# Editing a nanobody against an HPF/RaiA family protein

The target is an HPF/RaiA family ribosome-associated protein from Neiella, possibly a single domain of it: MLIVLQSAGAPLTPSLEDYIRRRINFSLARFSNEVRKIKVRVSDTAGAGGSYVKRCLIKVSLKNNADVTIEDVQDKAVLAVDRAAHRAKKTLLRRLTQRRRKNRFQGSRFSHSAA

The starting binder is a nanobody (VHH): QVQLQESGGGLVQAGGSLRLSCAASGNISSIRGMGWYRQAPGKERELVASITRDGRTNYADSVKGRFTISRDNAKNTVYLQMNSLKPEDTAVYYCAASKWYLSGSGVYEPSDMDYWGQGTQVTVSS

The site comprises the target's strand residues Leu5 to Ala8, Lys39 and Arg41 to Ser43, loop residues Gly9, Pro11 and Leu12, and helix residues Glu17 and Arg21. Residues are numbered sequentially along each chain, without an antibody numbering scheme. All structures and binding effects here come from computation rather than measurement.

The nanobody engages mainly through CDR3, where Trp100 to Ser103 lie along the target's first strand and Glu109 and Asp112 meet basic side chains. In CDR1, Arg32 hydrogen-bonds to the backbone of the target's Gly9. Each trial edits the reference, meaning the best design so far, and is compared with it.

## G104R

What happens when the binder's Gly104, in CDR3, becomes arginine?

Predicted affinity is essentially unchanged, and the reference stays. Glycine only grazes the target's Glu17, and arginine does no more. Although the charges are complementary, no salt bridge forms: an opposite charge nearby does not guarantee a partner.

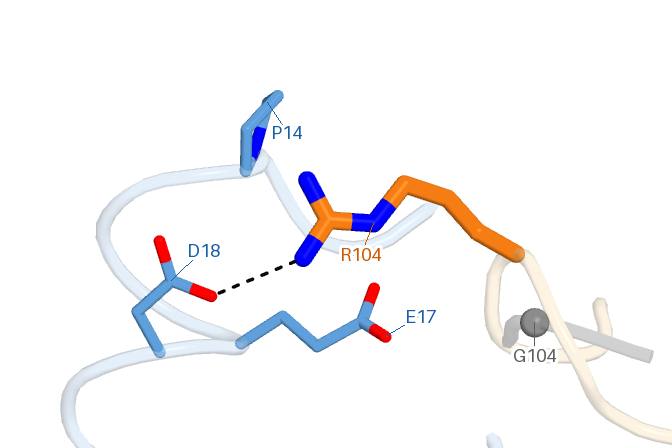
G104R near the target's Pro14, Glu17 and Asp18, with the old side chain in gray, the new one in orange and target residues in blue. Only one of the repeated predictions is pictured each time, with dashes for its possible hydrogen bonds; the text counts only contacts that most of the models share.

## S111Y

How does the binder fare with tyrosine in place of CDR3's Ser111?

It is a far poorer predicted binder, so the edit is dropped. Serine sits at the fringe of the target's Lys39 and Arg41. With tyrosine, the complex cannot be modelled reliably. The ring may be too bulky here, but there are no trustworthy contacts to confirm that.

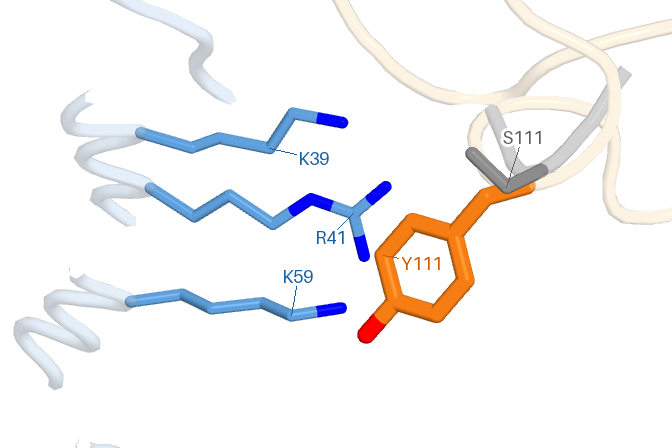
S111Y with the target's Lys39, Arg41 and Lys59.

## S111D

What if Ser111 becomes aspartate instead?

The edit is expected to enhance affinity, and S111D joins the reference. Where serine merely brushed the basic patch, aspartate forms a salt bridge with the target's Lys39. The binder's Glu109 loses its bridge to the target's Lys37, but the new pairing apparently outweighs that loss.

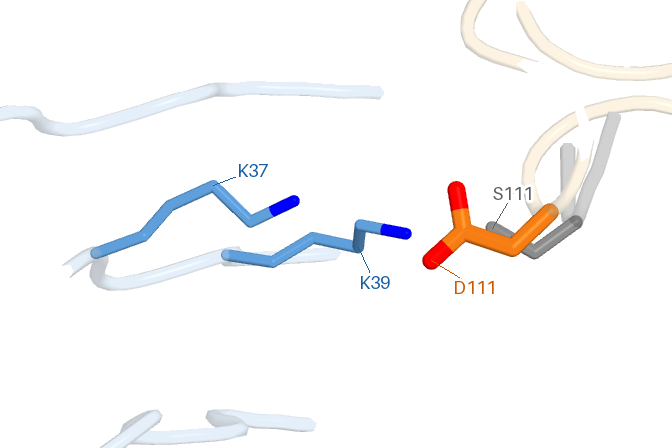
S111D beside the target's Lys37 and Lys39.

## S103N

What does asparagine do in place of Ser103, in CDR3?

It is computed to be about neutral and is not kept. Serine makes a backbone-to-backbone hydrogen bond with the target's Leu5 and rests against Leu5 and Glu17. Asparagine keeps the Leu5 contacts, trades Glu17 for Leu12, and hydrogen-bonds to Ser7 and the Leu12 backbone, while its own backbone bonds to Arg21. Elsewhere, the binder's Arg32 gains contact with Gly9, and Glu109 bridges to Lys37 again.

These additions bring no clear benefit, perhaps because polar groups must give up bonds to water to make them.

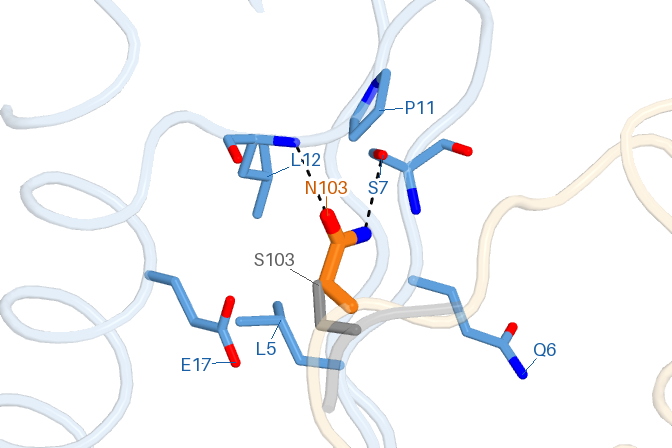
S103N among the target's Leu5, Gln6, Ser7, Pro11, Leu12 and Glu17.

## D111E

Does it matter if the binder's Asp111 is lengthened to glutamate?

The expected binding strength hardly moves, and aspartate remains. Glutamate preserves the salt bridge to the target's Lys39 and also reaches Lys37. The negative charge seems to be what counts, and the extra reach may be offset by the cost of ordering a more flexible side chain.

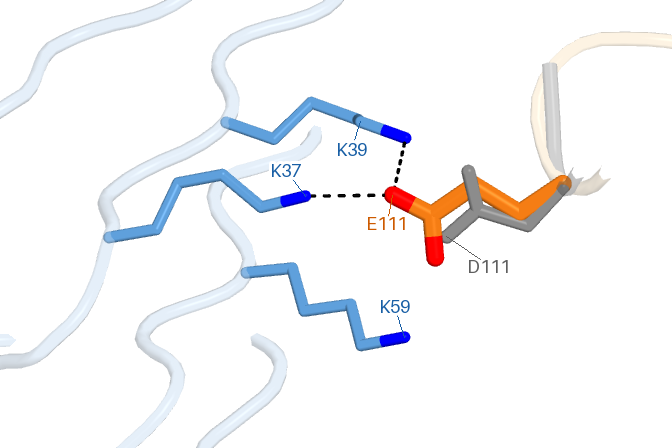
D111E with the target's Lys37, Lys39 and Lys59.

## S103Y

What follows from replacing the binder's Ser103 with tyrosine?

This design is expected to be a stronger binder and becomes the reference. Tyrosine retains serine's contacts with the target's Leu5 and Glu17, extends the packing to Gln6, Ser7 and Leu12, and hydrogen-bonds to Ser7 and the Leu12 backbone. The binder's Tyr101, meanwhile, lifts away from Gly9 and Ala10.

Asparagine made similar hydrogen bonds without a gain, so the likely difference is the ring, which covers more of the surface between strand and helix.

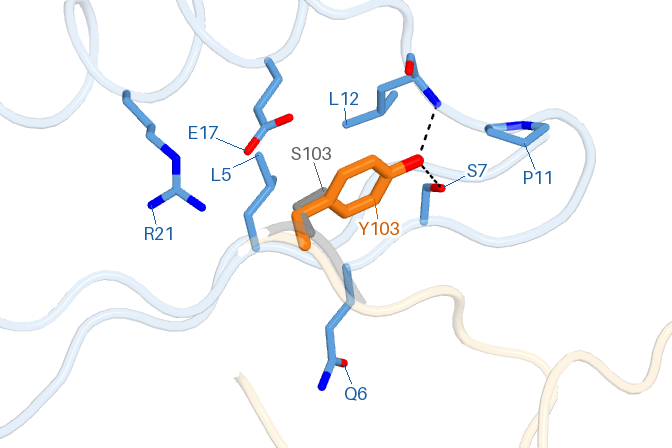
S103Y among the target's Leu5, Gln6, Ser7, Pro11, Leu12, Glu17 and Arg21.

## Y101H

How does the complex respond when CDR3's Tyr101 becomes histidine?

The edit is predicted to stabilize the complex, so it is carried forward with S111D and S103Y. Tyrosine pairs its backbone with that of the target's Ser7 and leans on Pro11. Histidine keeps the backbone bond and gives up the packing. The contacts do not explain the gain, though they suggest that touching Pro11 is dispensable.

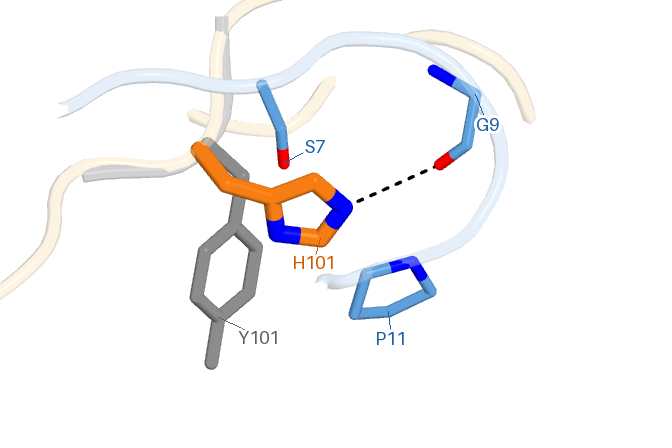
Y101H beside the target's Ser7, Gly9 and Pro11.

## L102T

What is the effect of threonine in place of CDR3's Leu102?

The result is a comparable predicted binder, and leucine stays. Both side chains lie against the target's Gln6, and threonine adds a hydrogen bond to it. The binder's Asp111 gains a bridge to Lys37, while Arg32 loses its bond to Gly9. Facing a polar glutamine, this position apparently need not be hydrophobic.

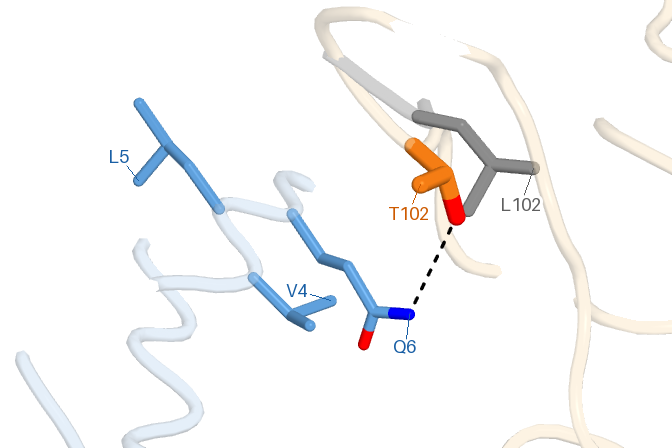
L102T with the target's Val4, Leu5 and Gln6.

## Y103R

What happens if the binder's Tyr103 becomes arginine?

The edit is computed to be highly unfavorable and is discarded. Tyrosine's packing and hydrogen bonds give way to a model with no dependable binding arrangement. The target's Glu17 might seem an inviting partner, but a flexible cation is probably ill suited to a surface that includes Leu5 and Leu12, with Arg21 close by.

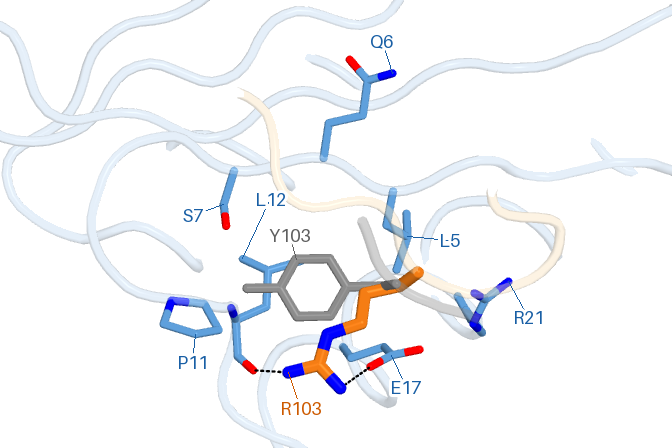
Y103R with the target's Leu5, Gln6, Ser7, Pro11, Leu12, Glu17 and Arg21.

## Y103P

And if Tyr103 becomes proline?

Proline is predicted to destabilize the complex severely, leaving the reference as it is. Again the binder's placement is too uncertain for contacts to be read. Proline removes the aromatic ring, restricts the backbone and lacks an amide hydrogen, so it plausibly disrupts both the packing and the backbone pairing with the target's Leu5.

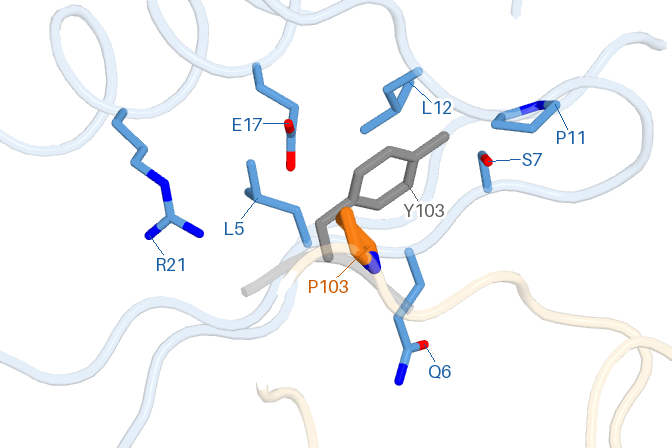
Y103P with the target's Leu5, Gln6, Ser7, Pro11, Leu12, Glu17 and Arg21.

## D112N

What comes of changing CDR3's Asp112 to asparagine?

The design is expected to be a much weaker binder, and aspartate is retained. Asp112 hydrogen-bonds to the target's Gln6 and forms salt bridges with Lys39 and Arg41. Asparagine only skims Val4, Gln6 and Lys39. The binder's Asp111 also switches from Lys39 to Lys37, and a new bond from the Tyr103 backbone to Arg21 does not compensate.

Because the amide is nearly the same size as the acid, the missing charge is the likely cause.

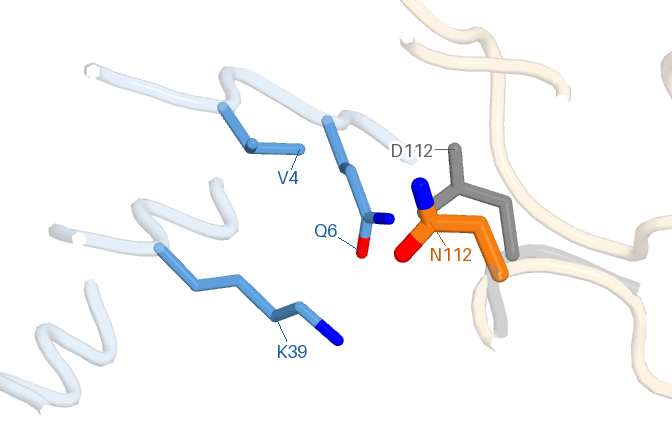
D112N with the target's Val4, Gln6 and Lys39, the old binder being superimposed on the new pose.

## K99W

How does tryptophan fare in place of CDR3's Lys99?

It is expected to reduce affinity and is not adopted. Lysine makes only glancing contact with the target's Ser7 and Ala8, and the large ring gains nothing more. The binder's Arg32 loses its bond to Gly9, but that also happened harmlessly with L102T, so the contacts leave the decline largely unexplained.

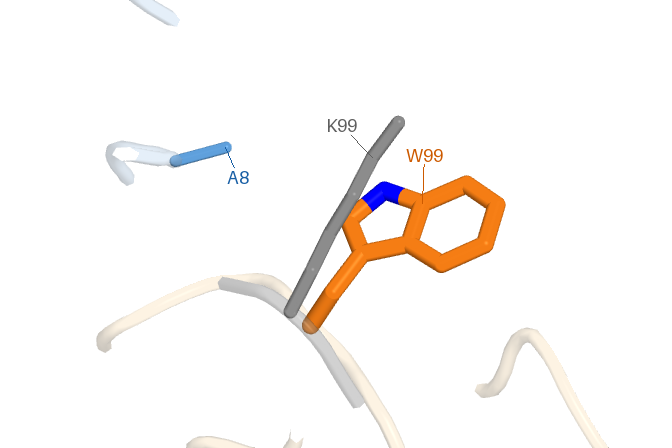
K99W near the target's Ala8.

## Y103D

What does aspartate do in place of the binder's Tyr103?

It yields a much poorer predicted binder, so tyrosine stays. Aspartate still bonds to the backbone of the target's Leu5 and forms a salt bridge with Arg21, while the binder's Asp111 gains a backbone hydrogen bond to Arg41. However, tyrosine's packing disappears, along with its bonds to Ser7 and Leu12.

Lost packing is probably only part of the story, since little serine was tolerated. Placing a negative charge near the target's leucines and Glu17 may carry its own cost.

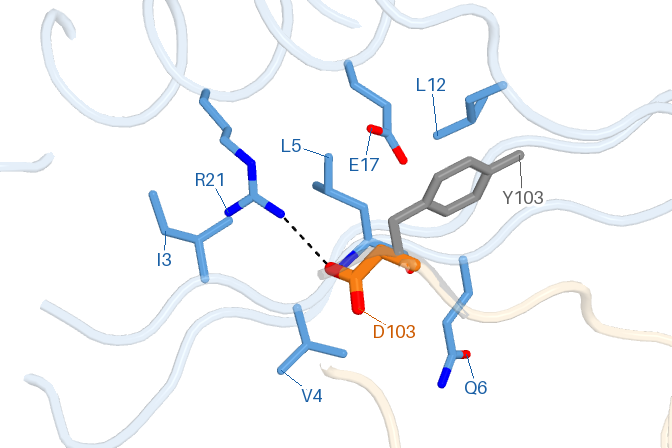
Y103D with the target's Ile3, Val4, Leu5, Gln6, Leu12, Glu17 and Arg21.

## L102W

What if the binder's Leu102 becomes tryptophan?

The edit is computed to be unfavorable and is set aside. Like leucine, tryptophan packs only against the target's Gln6. The binder's Tyr103 gains a backbone bond to Arg21, and Arg32 loses its bond to Gly9. The added bulk finds no new partner and may strain the loop, though the contacts do not establish this.

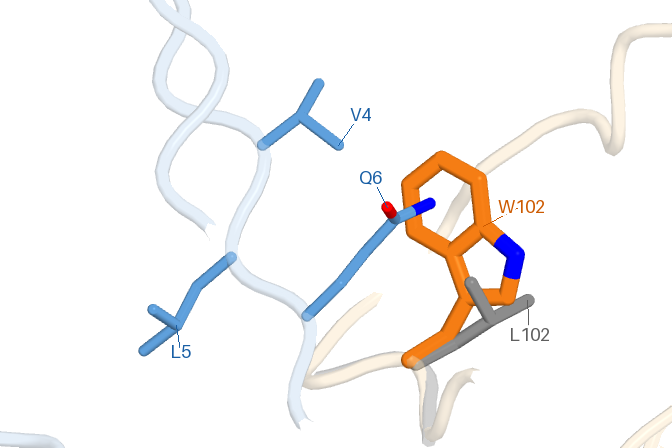
L102W beside the target's Val4, Leu5 and Gln6.

## L102Q

How does glutamine compare at position 102?

No real change in affinity is predicted, and the reference keeps leucine. Like threonine, glutamine preserves the packing against the target's Gln6 and adds a hydrogen bond to it. The binder's Asp111 gains a bridge to Lys37 and a backbone bond to Lys39, while Arg32 lets go of Gly9 and Asp112 loses its bridge to Arg41. These gains and losses seem to cancel.

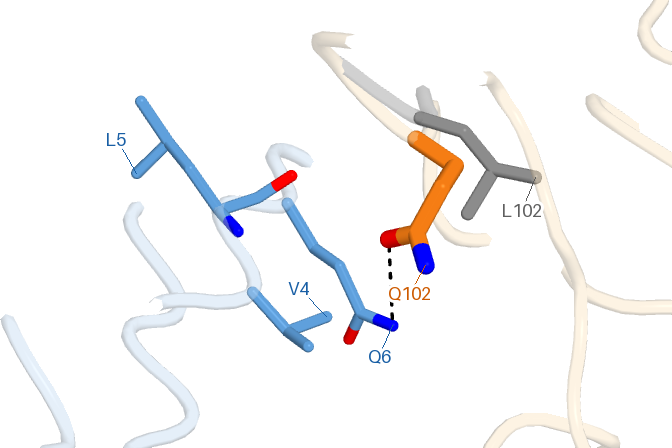
L102Q beside the target's Val4, Leu5 and Gln6.

## Y101H + S103Y + S111D

The best design overall is a far better predicted binder than the start, and its interface is modelled with confidence.

Its sequence is: QVQLQESGGGLVQAGGSLRLSCAASGNISSIRGMGWYRQAPGKERELVASITRDGRTNYADSVKGRFTISRDNAKNTVYLQMNSLKPEDTAVYYCAASKWHLYGSGVYEPDDMDYWGQGTQVTVSS

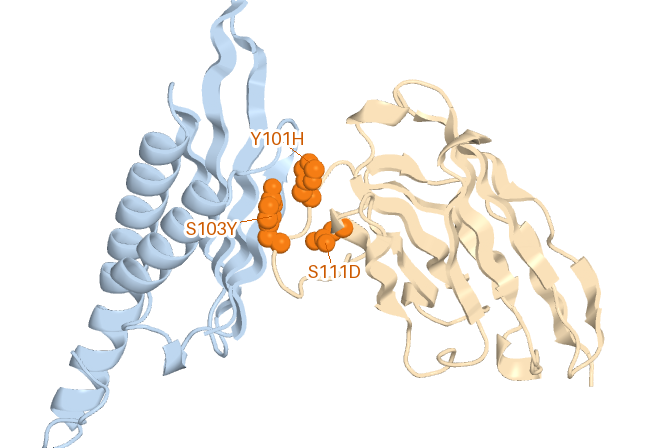
The whole final complex, with the target in pale blue, the binder in pale orange and side chains that differ from the start as orange spheres.

## What this target wants from a binder

The predictions favor a CDR3 that pairs with the target's first strand, through backbone bonds from binder position 101 to Ser7 and from 103 to Leu5. At 103 they favor tyrosine, which combines broad packing with hydrogen bonds. At 101, histidine is preferred to tyrosine, for unclear reasons. The binder's Trp100 lies against the target's Gln6 to Ala8, Arg41 and Ser43, but it is never edited, so its importance is untested.

The target's basic patch calls for acids: aspartate at binder position 112, facing Lys39 and Arg41, and aspartate or glutamate at 111. Position 102 accepts leucine, threonine or glutamine, and 104 tolerates glycine or arginine.

The predictions argue against removing the charge at 112, against arginine, aspartate or proline at 103, and against tryptophan at 99 or 102 or tyrosine at 111. Extra hydrogen bonds and salt bridges alone do not reliably make a better predicted binder.